# Fitting a minibinder to UDP-glucose 4-epimerase

The target, UDP-glucose 4-epimerase: MRFLVLGGTIFVGRHIVEAARQSGHTVTIFHRGKHSPDLFAGDVGVTTVLGDRTNADDMARLVDSGEWDAVIDTCGYVPRIVEMSARLLEPRAGRYCFVSTVSVYADWSAQTLTEDSPLAVLPDPTVETVTNETYGGLKVLCENAVRDVFGGERTLITRPGYIVGAHDPTDRFTYWVHRFAQGGDMVAPGDSGAVTQFVDVRDLAEWSVRLVESGVSGTFNVDGSPRTLAELLAAFKSVAPTDARLVPVPDDLLEKHGVTPGVTLPLWASPSPEHAATVDSARAVATGLTFRSLQDTLAFTLAWDQARTDDGTAYMKTLPPSKEAEILAAFQNSSNVKPG

The starting binder, 94 residues long: MEYLKYIFNAHVVSKDDDEIFVSIEGEFDLDEDGEPTEEKGSVLIAQGDDDGLNAEPAKLTYKQFQEYMSDLIEFLKENFEVLTMTEEVTILER

The predicted pose of the binder on its target:
Amino acid sequence: MRFLVLGGTIFVGRHIVEAARQSGHTVTIFHRGKHSPDLFAGDVGVTTVLGDRTNADDMARLVDSGEWDAVIDTCGYVPRIVEMSARLLEPRAGRYCFVSTVSVYADWSAQTLTEDSPLAVLPDPTVETVTNETYGGLKVLCENAVRDVFGGERTLITRPGYIVGAHDPTDRFTYWVHRFAQGGDMVAPGDSGAVTQFVDVRDLAEWSVRLVESGVSGTFNVDGSPRTLAELLAAFKSVAPTDARLVPVPDDLLEKHGVTPGVTLPLWASPSPEHAATVDSARAVATGLTFRSLQDTLAFTLAWDQARTDDGTAYMKTLPPSKEAEILAAFQNSSNVKPG
Amino acid sequence: MEYLKYIFNAHVVSKDDDEIFVSIEGEFDLDEDGEPTEEKGSVLIAQGDDDGLNAEPAKLTYKQFQEYMSDLIEFLKENFEVLTMTEEVTILER
Repeated sequence: MRFLVLGGTIFVGRHIVEAARQSGHTVTIFHRGKHSPDLFAGDVGVTTVLGDRTNADDMARLVDSGEWDAVIDTCGYVPRIVEMSARLLEPRAGRYCFVSTVSVYADWSAQTLTEDSPLAVLPDPTVETVTNETYGGLKVLCENAVRDVFGGERTLITRPGYIVGAHDPTDRFTYWVHRFAQGGDMVAPGDSGAVTQFVDVRDLAEWSVRLVESGVSGTFNVDGSPRTLAELLAAFKSVAPTDARLVPVPDDLLEKHGVTPGVTLPLWASPSPEHAATVDSARAVATGLTFRSLQDTLAFTLAWDQARTDDGTAYMKTLPPSKEAEILAAFQNSSNVKPG
Repeated sequence: MEYLKYIFNAHVVSKDDDEIFVSIEGEFDLDEDGEPTEEKGSVLIAQGDDDGLNAEPAKLTYKQFQEYMSDLIEFLKENFEVLTMTEEVTILER
């Protein structure tokens, strides 16, 4: 098949291109190319078209460059822009796969979210700024724009949860992999019983390609089984190449040092009842979605982290080594104090 | 009862041409003098690329939040090409 990937050099788009190429498809990628224009230059099955999807002239050049069996849109979040790409591509493409998000759901209190769960509503549908408050509603409007242009039978919507693996620009999952590789005593939350969900980017990408190949339409949650941070950290330990030892530090001591769920220790889920929902992906599983083992995802991420040449700095603040050392010292001293 | 609503949004580009969105919101109760209390406020931190913006809830005092935001803003300016970066502070009533 002939695939067009919008955003084919970014985290998810990169893995979709790789999955499509491994399945023998040809791929056109459309991206800005400001800093890494040559990512797939050695692959004759990949054609690069440089441009900005918000620019109508750039989109017209893309449309004039070919015809495709499917478009996979990995970088749409403004409904006006997604509508433009959908309208321009509709005469040139067989189907449109739009990568959406589980953030489309309105109510994250304790429940199981399915594709039939109520959706976020954007009070002002003309807003185009992407924020926490607008992201879900904007993606709902983007989904609607694709469905309106391509029709339900030509539209595939994927709603991934937290996506992890090699080339994740956030480094939130990678923080733990990187830290275990350093070894020694490392801080962990004493209460690691709260659950989180994530999906391996390879599982999402490979399944998305298979679904497009099969001509399946519809809307699908794509999120892995709920796991506790304790389960995740035990799995990291099982693949760690070092003598790393988890030191479970009481939550009140972590808080005293400014360490809180989701802020300084990634994937440490907040125990808030307002953010306790889990996502059900049974519909996608019925179409053949499978999940790699946790150990496989960890090893994949570790291999990438060890091979990359950048600093792997996360834009989310993580626990600095000096702060970790302070916490470990404080915990040892409190453990040695006799009861009064 | 009055509270402070803090809204931060950034759109930045990494060295590998990844577009990254940062969206942070905080709500902090104010005392009778219009100053943030010492109680923990509700904070939502969302960071990700175009297709992976995920929010993580947290509870921070206003002082802890200010320290986090100061460090984050410096980090973003030093390590990324900043396309947009905005801060808004509003006083609201519950």

The site is mostly loops. The target offers greasy surfaces at F11, Y77, Y135, P169 and Y315, interspersed with charged residues such as R32, R172, E255 and K317. The binder meets them mainly with its strands and a helix.

All structures and binding changes here are computed predictions, not observations. Each mutant is built on the working design, meaning the best so far, and compared with it.

## The central strands and the helix

Replacing Q with V at position 47 and T with S at position 86 leaves predicted binding about the same. In strand 3, position 47 hydrogen-bonds to target R172 through its backbone, which valine can do too. It keeps its contact with target M316 but loses Y315. Position 86 has no lasting contact either way. Neither replacement is kept.

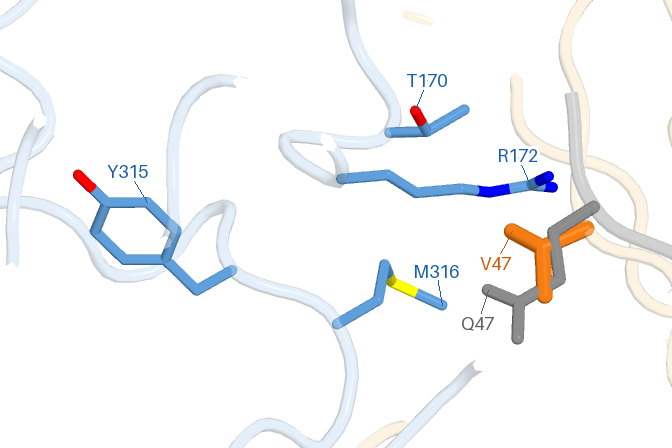
Q to V at position 47 near target R172, Y315 and M316, with the old side chain gray, the new one orange and target residues blue. Each close-up shows one of several predicted models, with close polar atoms joined by dashes; the description keeps to bonds found in a majority of the models.

Judged against the working design, A to T at position 46 with Y to R at position 68 lowers predicted binding. A46 sits against target N132, while the helix's Y68 rests on target V263 and K317. Arginine would bring a positive charge near that lysine, but the mutant has no reliable pose to confirm this.

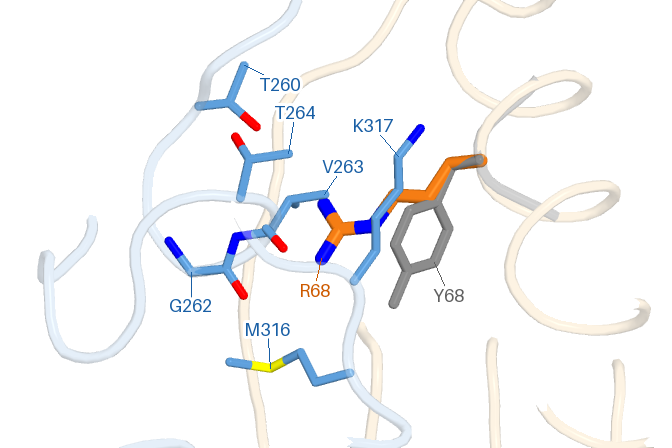
Y to R at position 68, overlaid on the working design's pose near target V263 and K317.

Take E to N at position 56 with Y to F at position 68. This pair hurts modelled binding. E56, in strand 4, lies against target G262, and the new contacts are uncertain. Phenylalanine removes only a hydroxyl from Y68, so that group may matter, though neither replacement is tested alone.

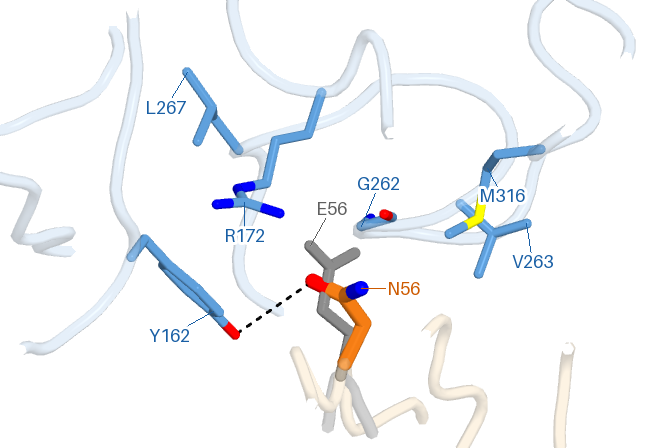
E to N at position 56, near target Y162, G262 and V263.

For E to H at position 25 with G to S at position 52, the computed verdict is detrimental. Removing the acid near target E133 should ease repulsion, but the loop's G52, which grazes target Y135, may need glycine's small size or flexibility. The mutant cannot be placed confidently, and the starting sequence remains the working design.

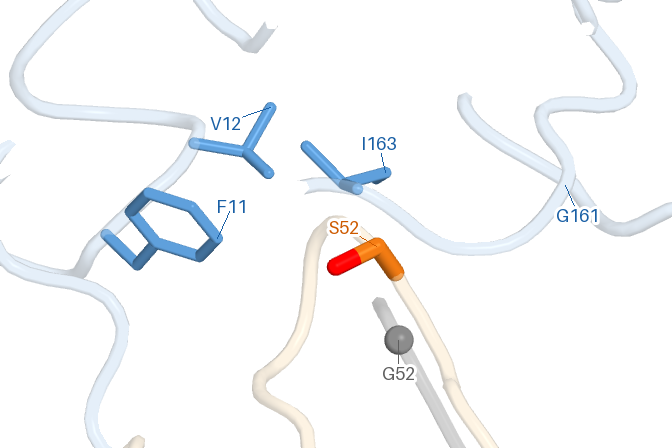
G to S at position 52, overlaid on the working design's pose near target F11, V12 and I163.

## The loop between strands 3 and 4

With D to T at position 49 and D to E at position 50, the binder is predicted to bind more strongly. T49 eases away from target P169. In the loop, D50 only brushes the surface, whereas E50 settles against target C75 and Y77 and makes backbone hydrogen bonds to target Y135 and K139. Binder E19 also gains a hydrogen bond to target Y77. Glutamate's extra reach may help seat the loop, though the replacements share the credit. Both enter the working design.

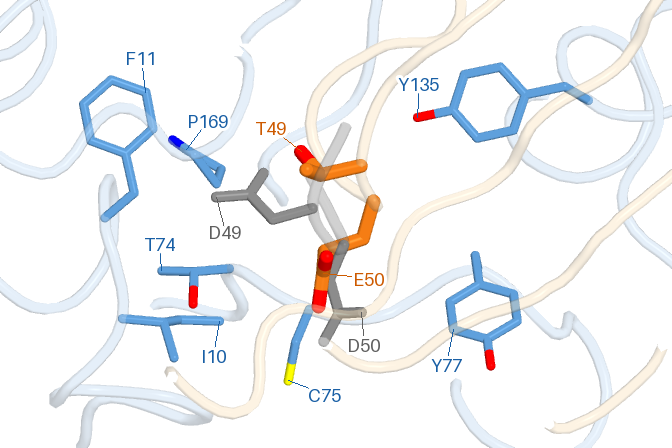
D to T at position 49 and D to E at position 50, near target C75, Y77, Y135 and P169.

Changing L to K at position 53 and E to K at position 56 greatly weakens predicted binding. In strand 4, L53 lies against target T131 and Y135, while E56 skims target Y162 and G262. No dependable pose emerges, but putting a charge where leucine meets an aromatic ring is plausibly costly.

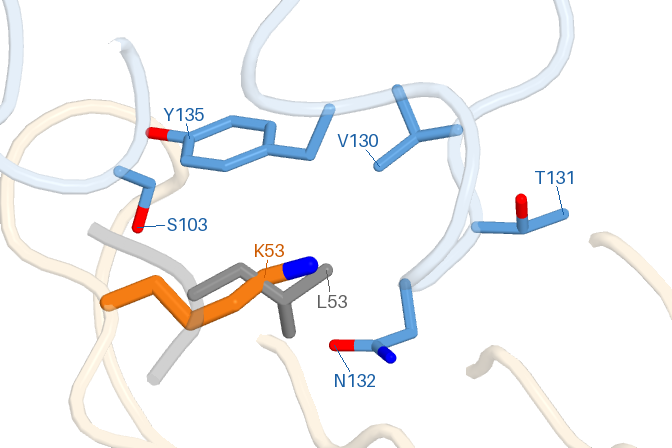
L to K at position 53, overlaid on the working design's pose near target S103, T131 and Y135.

## Strand 2 and its neighbours

Compared with the working design, D to E at position 17 with E to K at position 19 sharply reduces modelled binding. Both original acids form salt bridges with target R32, and E19 also bonds to target Y77. The new arrangement is uncertain, but lysine would turn one of those attractions into repulsion.

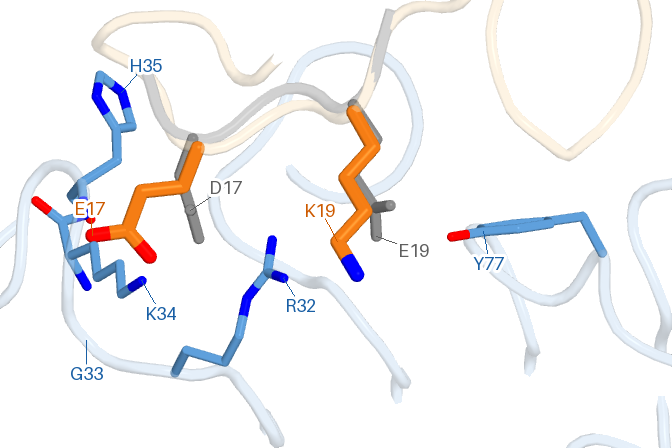
D to E at position 17 and E to K at position 19, overlaid on the working design's pose near target R32 and Y77.

Consider F to Y at position 21 with N to D at position 54. Predicted binding suffers badly. F21 nestles against target Y77 and V130, and N54 hydrogen-bonds to target S103. An added hydroxyl or charge may be hard to bury here, although there is no trustworthy pose to check.

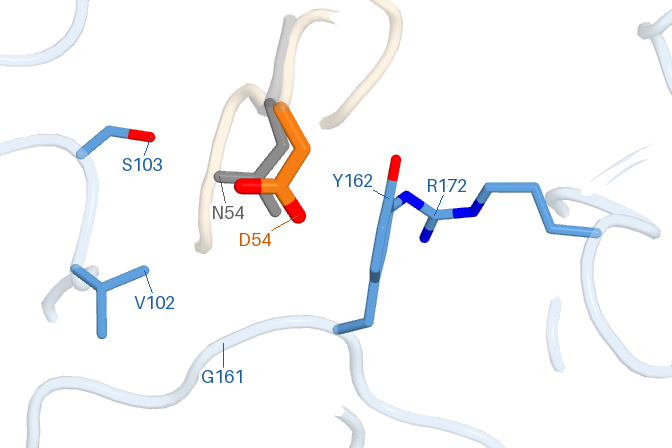
N to D at position 54, overlaid on the working design's pose near target S103, Y162 and R172.

The computed verdict on F to W at position 21 with N to M at position 54 is unfavorable. Tryptophan keeps target Y77 but loses V130, and methionine trades the bond to target S103 for contact with Y162. The binder shifts and, despite new contacts elsewhere, loses the links from D17 to target R32 and from E19 to target Y77. The larger side chains may not fit the earlier pose.

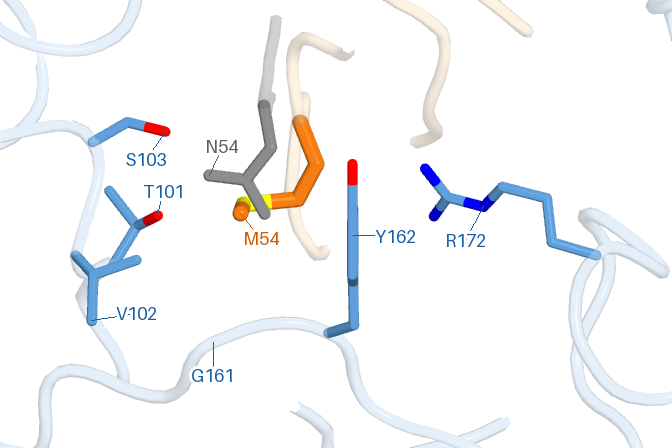
N to M at position 54, near target S103 and Y162.

With I to L at position 45 and P to L at position 57, the binder is expected to bind far less strongly. L45 sits more firmly on target V263, but L57 loosens proline's contact with target S272 and H275, and binder E19 loses target Y77. Proline's rigid ring may help hold strand 4 in place.

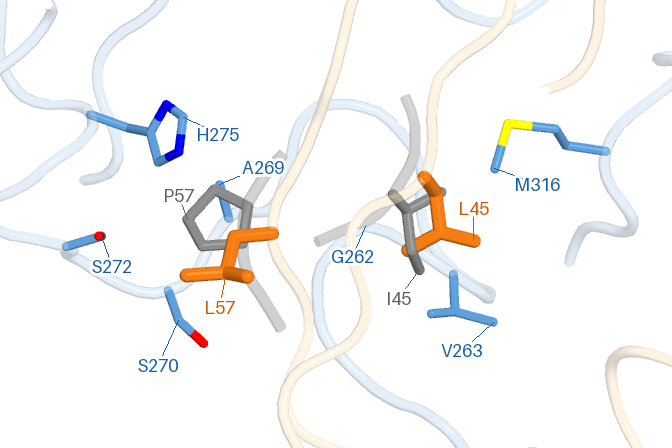
I to L at position 45 and P to L at position 57, near target V263, S272 and H275.

Swapping D to W at position 18 and E to R at position 19 weakens predicted binding. Tryptophan retains target I10 and P169 and adds H35. Arginine, however, gives up the salt bridge and hydrogen bond of E19 and faces target R32 with a like charge, which probably outweighs the added packing.

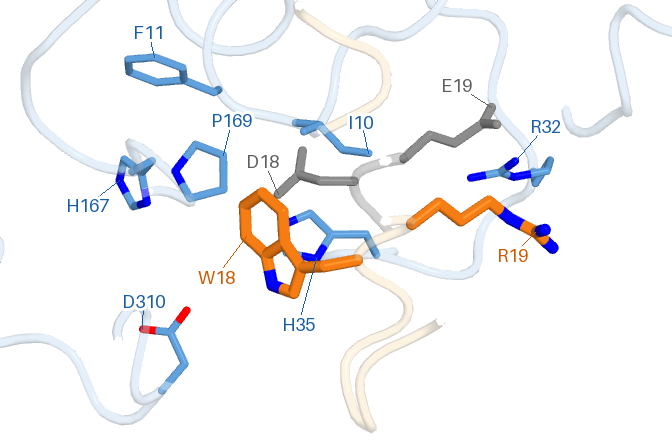
D to W at position 18 and E to R at position 19, near target I10, R32, H35 and P169.

Against the working design, E to K at position 19 with K to R at position 40 gives much poorer modelled binding, with no reliable pose. The loop's K40 pairs with target E255, and arginine preserves its charge. Suspicion therefore falls on position 19, where every mutant with a positive charge has fared worse. The working design still carries only T49 and E50 as replacements.

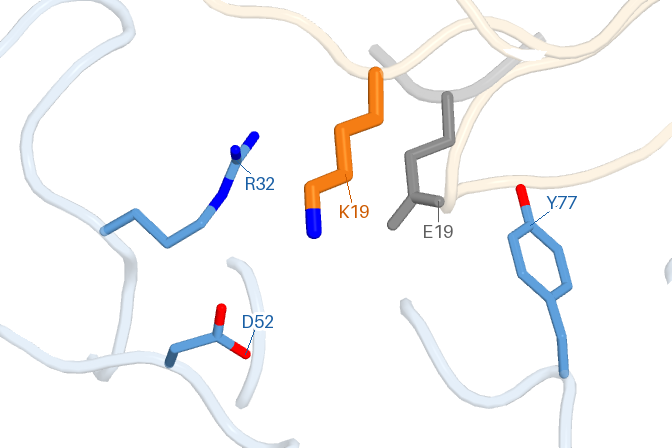
E to K at position 19, near target R32, D52 and Y77.

## Across the strands to the helix

Take G to I at position 48 with E to N at position 56. Together they help predicted binding greatly. G48, in strand 3, has no steady partner, whereas isoleucine reaches target T131 and Y135. N56 lies against target G262 and V263, where glutamate made only glancing contact. The pose shifts, bringing binder L44 onto target N132 and T49 onto target T170, while E19 loses its bond to target Y77.

N56 appeared earlier in a weaker mutant, so filling space at position 48 is a tempting explanation, but the partner replacement and background differed. Both replacements are kept.

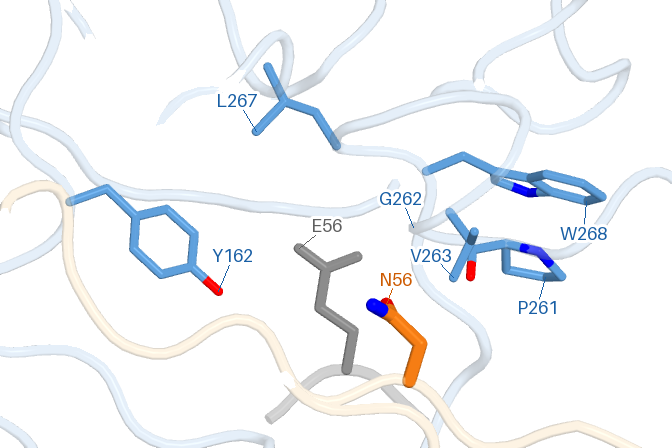
E to N at position 56, near target P261, G262 and V263.

For I to R at position 20 with D to E at position 71, the computed verdict is beneficial. Position 20 leaves target Y315 to lie on P169 and hydrogen-bond to its backbone. On the helix, the longer glutamate turns a faint contact with target K317 into a salt bridge. Binder E50 also gains a hydrogen bond to the backbone of target F11. Either replacement could drive the gain, and both are kept.

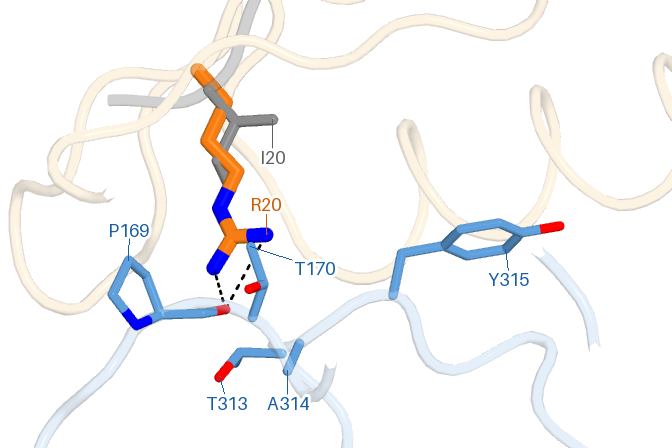
I to R at position 20, near target P169, T170 and Y315.

## What this target wants

The best design carries R20, I48, T49, E50, N56 and E71, and is predicted to bind far better than the start: MEYLKYIFNAHVVSKDDDERFVSIEGEFDLDEDGEPTEEKGSVLIAQITEDGLNANPAKLTYKQFQEYMSELIEFLKENFEVLTMTEEVTILER

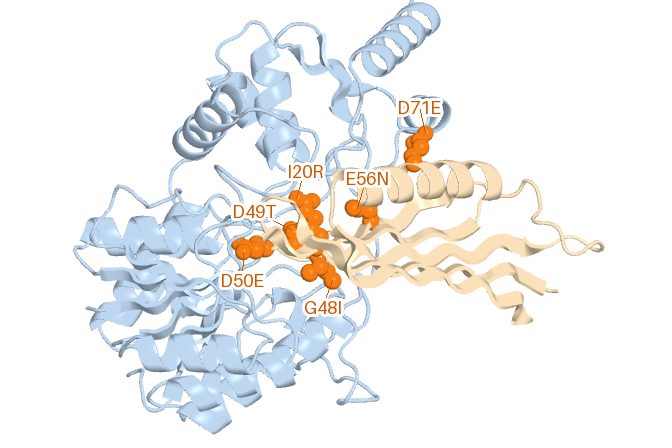
The final complex, with the target pale blue, the binder pale orange and side chains that differ from the start as orange spheres.

The predictions favor acids at binder positions 17 and 19 for target R32, glutamate at 71 for target K317, and arginine at 20 for the backbone of target P169. They also favor hydrophobic side chains of the right size: F21 against target Y77 and V130, and I48 and L53 against target Y135. The helix's L72 and F75 cover target Y315, though neither is varied.

Around the loop, the preferred pair is T49 and E50, with E50 bonding to the backbone of target F11 and V12. Neighbouring D51, also unvaried, pairs with target R172, and neutral N56 suits target G262 and V263.

Above all, the predictions argue against a positive charge at position 19. More tentatively, since replacements come in pairs, they discourage lysine at 53, larger rings at 21, and disturbing the binder's G52, N54, P57 or Y68.